The site on large ribosomal subunit protein bL9 from Micrococcaceae posed a mixed chemical problem. A patch of aliphatic side chains, spread over strands and a helix, was bordered by threonine, glutamine and several arginines, so a binder had to cover nonpolar surface while accommodating a polar, positively charged rim. Every structure and binding outcome described here came from computation rather than experiment.

Target sequence: MANQKVILTQEIPGLGSAGDVVDVRNGHARNYLIPRGEAVRWTQGAQQQVEQLRANREARQERSLEAAQAQAAQLAEAPIQVQMQAGDTGRLFGSVTTNAIVDAIAEAGKGDVDRRSVIGANDIRALGTYPIQIRLHEDVLAEAKVSVIPAPKK

Starting binder, a 92-residue minibinder: SRRERAEEEMRRLMAEHLERLEEFRRGAASPEEAFEFFVAIRERLRATAEERGLQFRAELLSAFVADDAVEVLGFESVAEFLRRERAYRRRQ

Co-folded model of the target and the binder:
Amino acid sequence: MANQKVILTQEIPGLGSAGDVVDVRNGHARNYLIPRGEAVRWTQGAQQQVEQLRANREARQERSLEAAQAQAAQLAEAPIQVQMQAGDTGRLFGSVTTNAIVDAIAEAGKGDVDRRSVIGANDIRALGTYPIQIRLHEDVLAEAKVSVIPAPKK
Amino acid sequence: SRRERAEEEMRRLMAEHLERLEEFRRGAASPEEAFEFFVAIRERLRATAEERGLQFRAELLSAFVADDAVEVLGFESVAEFLRRERAYRRRQ
Repeated sequence: MANQKVILTQEIPGLGSAGDVVDVRNGHARNYLIPRGEAVRWTQGAQQQVEQLRANREARQERSLEAAQAQAAQLAEAPIQVQMQAGDTGRLFGSVTTNAIVDAIAEAGKGDVDRRSVIGANDIRALGTYPIQIRLHEDVLAEAKVSVIPAPKK
Repeated sequence: SRRERAEEEMRRLMAEHLERLEEFRRGAASPEEAFEFFVAIRERLRATAEERGLQFRAELLSAFVADDAVEVLGFESVAEFLRRERAYRRRQ
């Protein structure tokens, strides 16, 4: 029995990932993979579709990485100012929330970040400048500073 | 998990697609029925891919369904099928 080429539609342990072209026995393809929707028959048209989708995905991933690196540089340029109410000693009435930091980043024109990606902000209870980290991408961890300053009166 | 449920639904949709595709190849349904089925399957595939890691797979599967629609319905190209799909959805 000869092998045939198929294109995987999903991750199959020991065989490959979605979009991979693999050689399998004809019976395995015809009786198991294809009927279950786990692979499609290889054709030149299907191969072209996979190549186009991969190119588009890679371009999106490269643009996303580049955008994250640029945002990290922007965040590192200067401390992010967060206005908070504080007592006479400089202690805050509460702590700086991640939402306050995210809002301050957006107000500074440095883009949007997911509040769950902000690291190191949960223990800020006084005026001052504090280091934080922001996960912008799987491969980009931005180093930034938060400057907690008194809110304007009235 | 939500991801596992989405993955299982995508497998079920593709199995359903493949079964109906063989019926369409045998001429068991009208061209209109086949067209509506391909459009619906593509829509359902994309809807099940809410989980972030499944967007590429949904695009891949949807592209394969479009290729099958071109074969079964005699469209000149995938681009023609996509134009007809968009026009159909606007009328709904």

The binder's third helix made most of the starting contacts, through Phe56, Arg57, Leu60, Leu61 and Phe64 in particular, while Leu18 on its first helix touched the target's Ile34. Each variant was compared with the template, meaning the best design up to that point. All edits were in the binder.

The Phe56Ile variant was predicted to lose affinity for the target. The template's ring had lain against the target's Ala18, Leu53, Arg54 and Arg57, whereas the variant had no reliable pose. Isoleucine, branched at its beta carbon, may have suited this helical position less well than a flat ring able to cover leucine and the arginine stems.

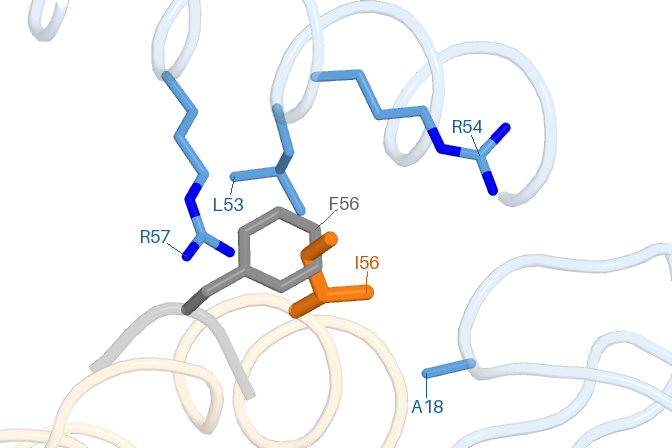
Phe56Ile beside the target's Ala18, Leu53, Arg54 and Arg57, with the old side chain gray, the new one orange and target residues blue. Only one of the repeated predictions is pictured each time, with dashes for its possible hydrogen bonds; the text counts only contacts that most of the models share.

Per the model, binding after Arg57Tyr + Leu61Val moved downward relative to the template. The binder's Arg57 had rested on the target's Thr9 and Gln10, and Leu61 on Thr9. No convincing pose emerged after the change. A stiff ring and a shorter side chain could each have fitted this polar loop poorly.

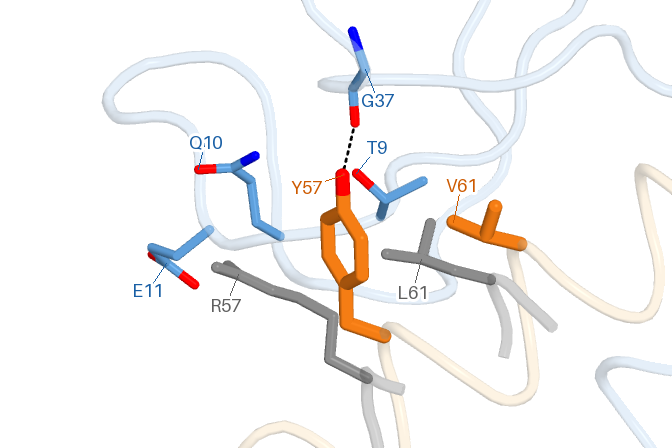
Arg57Tyr + Leu61Val near the target's Thr9, Gln10, Glu11 and Gly37.

Per the model, Arg57Ser + Leu60Tyr probably impaired recognition of the target, and the complex could not be placed with confidence. Serine lacked the arginine's reach toward the target's Thr9 and Gln10, while tyrosine added bulk and a hydroxyl where leucine had met the target's Ala18 and Leu53. Either could have been responsible.

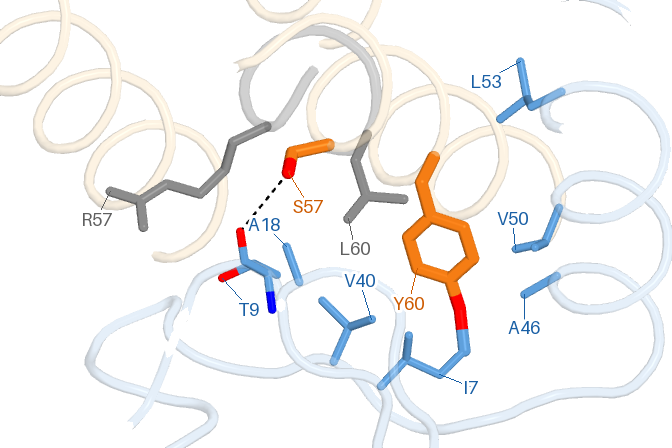
Arg57Ser + Leu60Tyr with the target's Thr9, Ala18, Val50 and Leu53.

The Leu18Ala + Leu61Met variant was predicted to gain a great deal of affinity, and became the template. Both positions kept their target partners, Ile34 and Thr9 respectively. Around them, the binder's Arg11 gained a hydrogen bond to the target's Gln10, and its Met14 and Ala15 reached the target's Gly37 and Arg36, although Phe56 left Arg54. The smaller alanine and more flexible methionine may have let the first helix settle closer, but their contributions were not separated.

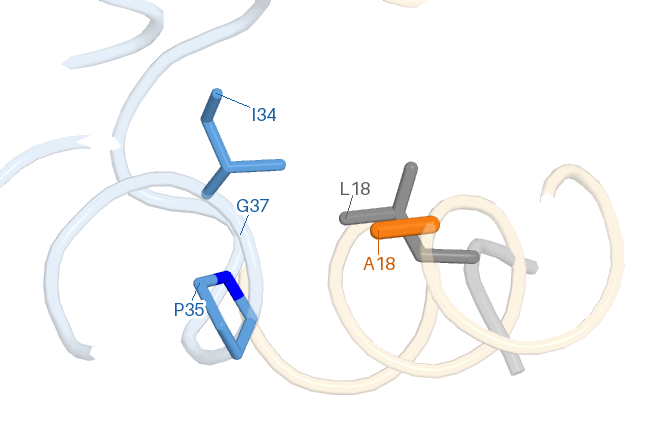
Leu18Ala beside the target's Ile34, Pro35 and Gly37.

Modelled binding after Met14Gln moved downward. Glutamine kept methionine's contact with the target's Gly37 and added hydrogen bonds to Thr9 and Gln10. However, the binder's Arg11 lost its own bond to Gln10, and its Ala15 and Ala18 came away from the target. The new bonds apparently did not repay the displaced contacts and the cost of taking an amide out of water.

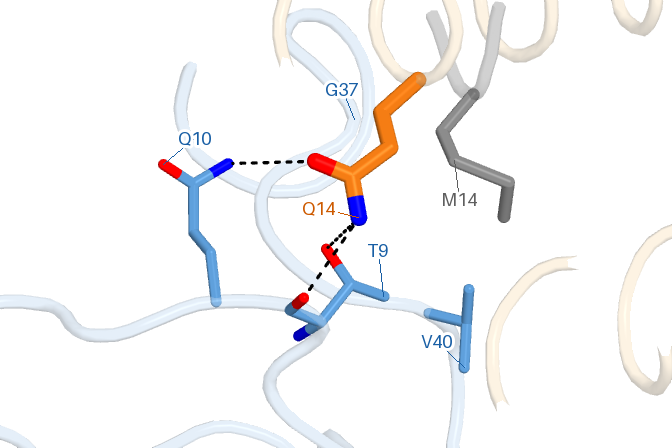
Met14Gln among the target's Thr9, Gln10, Gly37 and Val40.

Per the model, Ala15Gln + Arg57Ile probably impaired recognition severely. Glutamine lay against the target's Arg36, as alanine had. The binder's Arg57, by now hydrogen-bonded to the backbone of the target's Thr9 and in contact with its Gln10 and Ala18, gave way to an isoleucine that only grazed Ala18. Losing that long hydrogen-bond donor was the likelier cause, though it was not tested alone.

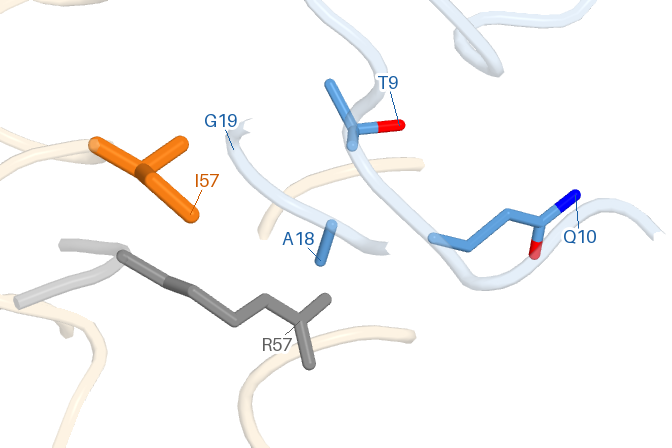
Arg57Ile with the target's Thr9, Gln10, Ala18 and Gly19.

The Phe64Ile + Asp68His variant was expected to gain affinity, and was carried forward as the template. Phenylalanine had spanned the target's Ile7, Thr9, Val40, Ala46 and Val50, while isoleucine touched only Val40. Neither residue at position 68 held a steady contact. The binder's Phe56, Leu60 and Asp67 picked up the target's Arg54, Gly19 and Ala46, but other contacts disappeared, so the contacts did not readily explain the gain.

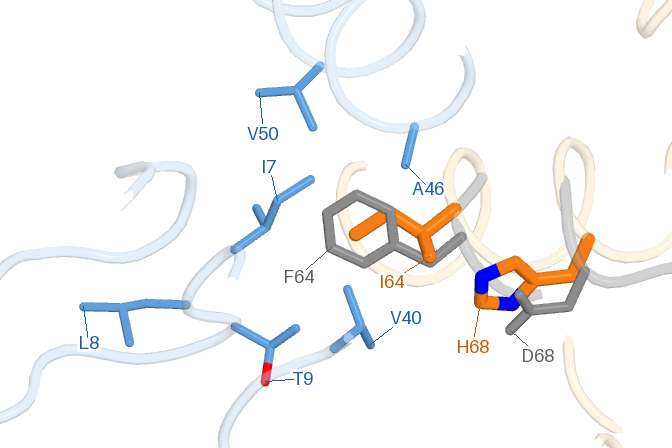
Phe64Ile + Asp68His near the target's Ile7, Thr9, Val40, Ala46 and Val50.

Per the model, binding after Leu60Phe + Asp67Leu moved sharply downward, leaving no dependable pose. Leu60 had fitted against the target's Ala18, Gly19 and Val50, and Asp67 against Gly45 and Ala46, with a hydrogen bond to the latter's backbone. Both spots lay close to the target's main chain and may have had little room for larger side chains.

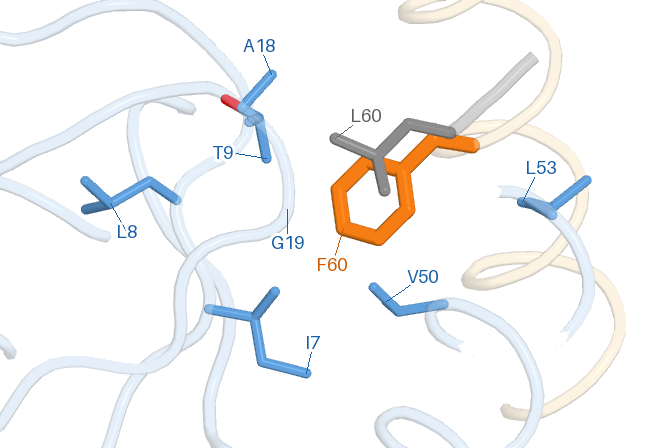
Leu60Phe beside the target's Ala18, Gly19, Val50 and Leu53.

Ile64Tyr + Val78Ala probably did severe harm to recognition, according to the model, which found no settled arrangement for the complex. Tyrosine brought a large ring and a hydroxyl to the nonpolar patch around the target's Val40. Alanine shortened a fourth-helix side chain that had touched the target's Gln49. Crowding, a buried polar group or lost support were all plausible causes.

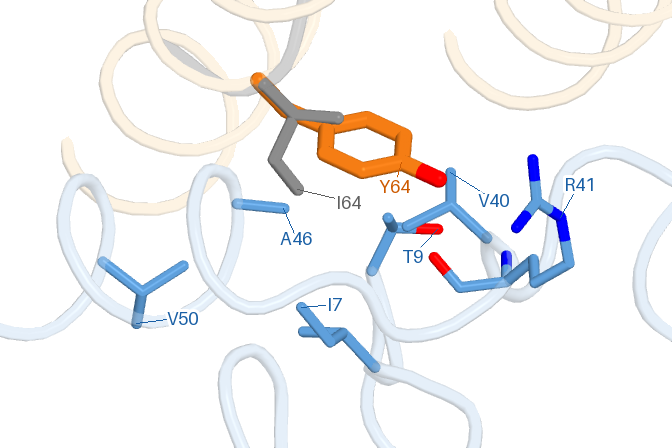
Ile64Tyr overlaid on the template's pose, with the target's Ile7, Val40, Ala46 and Val50.

The Met61Glu + Ile64Phe variant was predicted to lose much of its affinity. The template's contacts with the target's Thr9 and Val40 could not be followed, because the variant's pose was uncertain. Phenylalanine had been accommodated at position 64 earlier, so suspicion fell mainly on placing a carboxylate where methionine had covered Thr9.

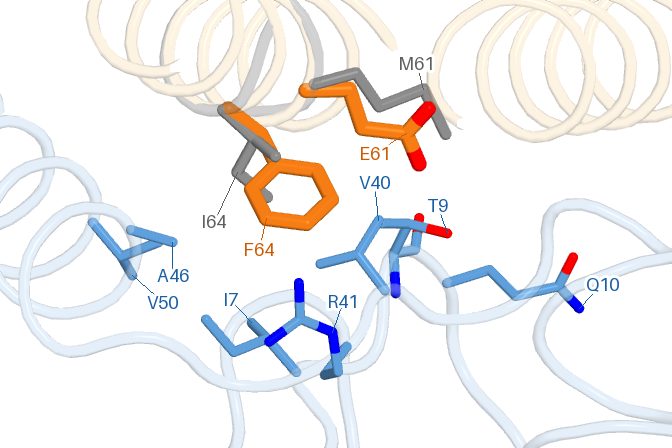
Met61Glu + Ile64Phe overlaid on the template's pose, with the target's Thr9, Gln10 and Val40.

Computed binding after Arg25Glu + Phe56Val moved downward. Glutamate turned a like-charge approach to the target's Arg41 into a salt bridge. Valine, however, kept only the target's Arg57 from the ring's former partners, and the binder's Glu59 lost a salt bridge to the target's Arg60. Whatever the new charge pair offered, it seemed to be outweighed by the changes around position 56.

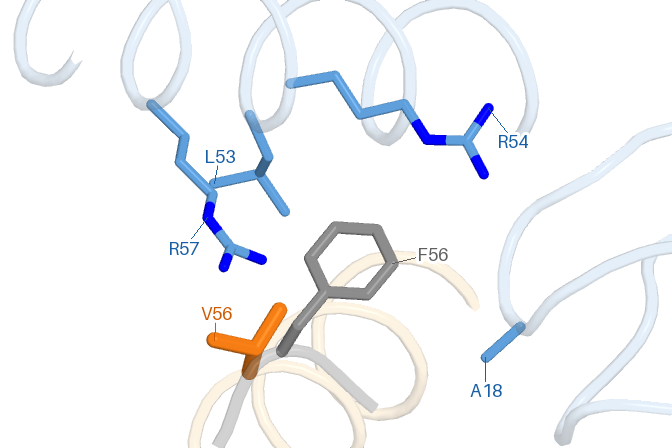
Phe56Val beside the target's Ala18, Leu53, Arg54 and Arg57.

Per the model, Arg25Lys + Met61Glu probably impaired recognition heavily, and no trustworthy pose was found. Lysine preserved the positive charge that had sat near the target's Arg41, making it the milder change. Glutamate again replaced the methionine on the target's Thr9, which strengthened the suspicion about charge at position 61 without isolating it.

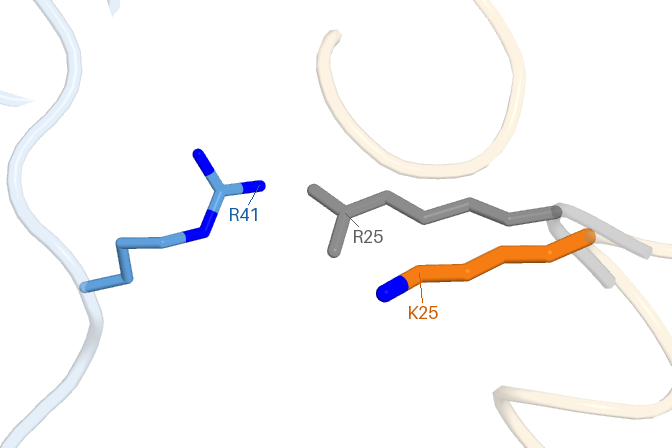
Arg25Lys overlaid on the template's pose, with the target's Arg41.

The Ala15Asn + Leu60Thr variant was predicted to suffer a large loss of affinity, with no well-defined pose. Ala15 had only brushed the target's Ile34 to Gly37 stretch, whereas Leu60 had covered its Ala18, Gly19 and Val50. Short, polar threonine may have left that surface poorly filled, though asparagine could also have crowded the first helix.

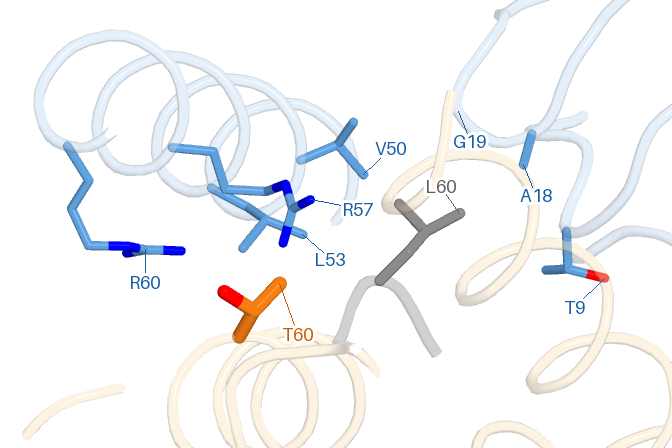
Leu60Thr overlaid on the template's pose, with the target's Ala18, Gly19, Val50 and Leu53.

Per the model, binding after Asp67Ala moved upward, and this variant became the template. Alanine stayed against the target's Gly45 and Ala46 but gave up aspartate's backbone hydrogen bond. The binder's Met14 now reached the target's Thr9 and Val40, and its Leu21 reached Arg41, while Phe56 and Glu59 lost contacts. A methyl group presumably allowed a close approach without the cost of stripping water from a carboxylate.

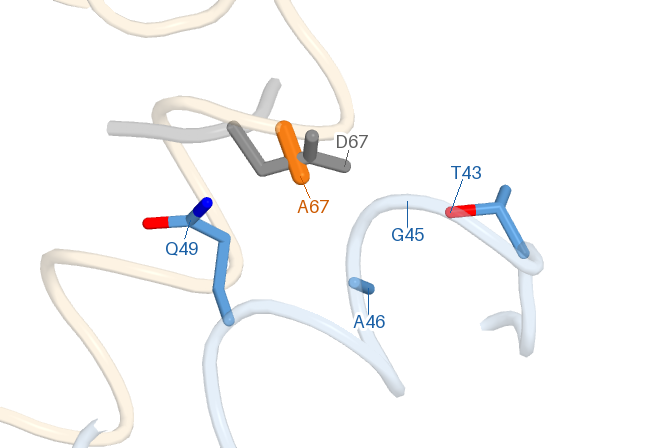
Asp67Ala with the target's Thr43, Gly45, Ala46 and Gln49.

Per the model, Ile64Phe probably weakened recognition of the target. In this template, isoleucine already touched the target's Ile7, Val40, Ala46 and Val50. The ring added Thr9, but the binder's Met14 lost Thr9 and Val40, and its Leu21 lost Arg41. This single edit suggested that the compact side chain was preferable because it left room for the first helix.

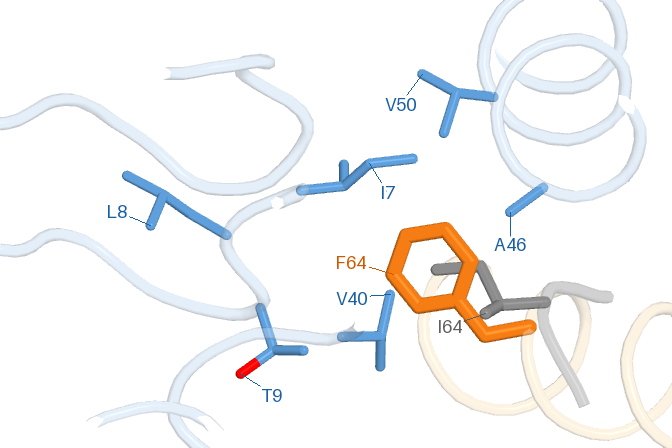
Ile64Phe among the target's Ile7, Thr9, Val40, Ala46 and Val50.

The Met14Phe + Ala15Gly variant was expected to lose affinity. Phenylalanine kept the target's Thr9 but traded Val40 for Gly37, and glycine, like alanine, made only glancing contacts. The binder's Leu21 and Arg25 both stopped resting on the target's Arg41. A rigid ring may have seated the first helix differently, and glycine may have made it less stable.

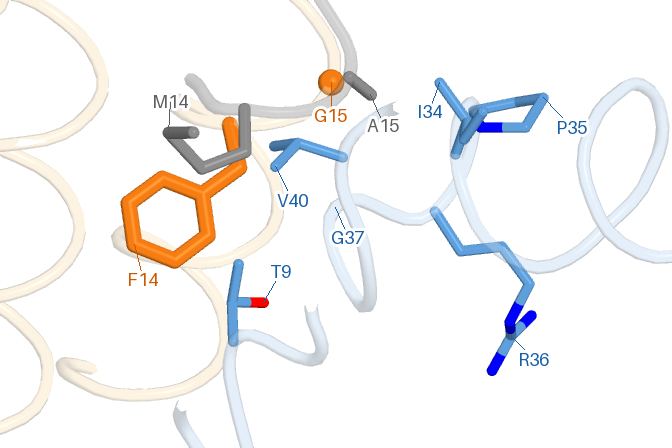
Met14Phe + Ala15Gly near the target's Thr9, Ile34, Gly37 and Val40.

Modelled binding after Met61Arg moved steeply downward. Unlike methionine on the target's Thr9, arginine found no lasting partner. The pose shifted, and the binder's Met14 and Arg25 lost their hold on the target. Together with the glutamate variants, this implied that position 61 tolerated charge of either sign poorly.

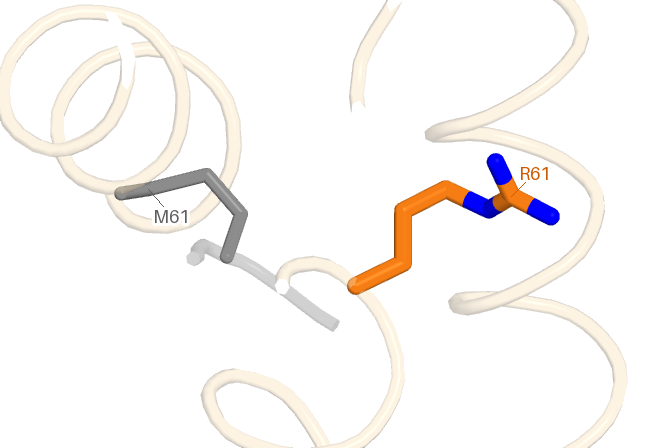
Met61Arg, with the template laid onto the variant's pose.

Per the model, Phe56Leu probably left recognition about intact, and the template was retained. Leucine kept the target's Arg57 but not Leu53 or Arg54, while the binder's Glu22 gained a salt bridge to the target's Arg41. Since valine had kept the same partner, lost contacts alone could not explain the earlier results here. Leucine's greater ease in a helix, compared with valine or isoleucine, may have mattered.

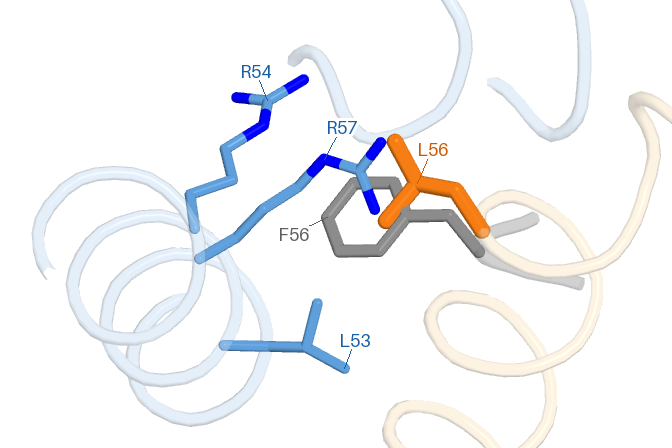
Phe56Leu beside the target's Leu53, Arg54 and Arg57.

The best design overall carried Leu18Ala + Leu61Met + Phe64Ile + Asp67Ala + Asp68His. It was predicted to bind far better than the start, with a confidently modelled interface.

Final sequence: SRRERAEEEMRRLMAEHAERLEEFRRGAASPEEAFEFFVAIRERLRATAEERGLQFRAELMSAIVAAHAVEVLGFESVAEFLRRERAYRRRQ

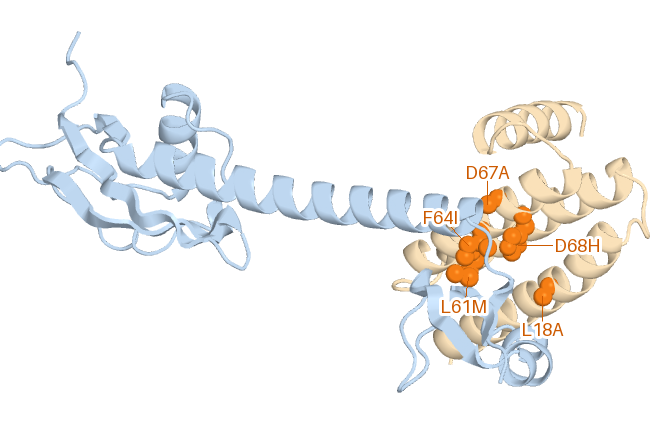
The final complex, with the target pale blue, the binder pale orange and side chains that differ from the start as orange spheres.

The predictions favored a nonpolar core of moderate bulk on the binder's third helix: Leu60 against the target's Ala18, Val50 and Leu53, Met61 on Thr9, Ile64 against Ile7, Val40, Ala46 and Val50, and a small Ala67 over Gly45 and Ala46. At the rim, they favored phenylalanine or leucine at binder position 56 and an arginine at 57 reaching the backbone of the target's Thr9, although that arginine was only ever replaced in paired edits. The binder's His68 ended up hydrogen-bonded to the backbone of the target's Arg41. On the first helix, flexible Met14 covered the target's Thr9 and Val40, Arg11 bonded to Gln10, and the small Ala18 came with the largest predicted gain.

The predictions argued against charge at binder position 61, a carboxylate at 67, rings at 64 and glutamine at 14. Less directly, they also disfavored aromatic or polar residues at 60 and beta-branched ones at 56. An added hydrogen bond or salt bridge did not secure a predicted gain when neighboring contacts were lost.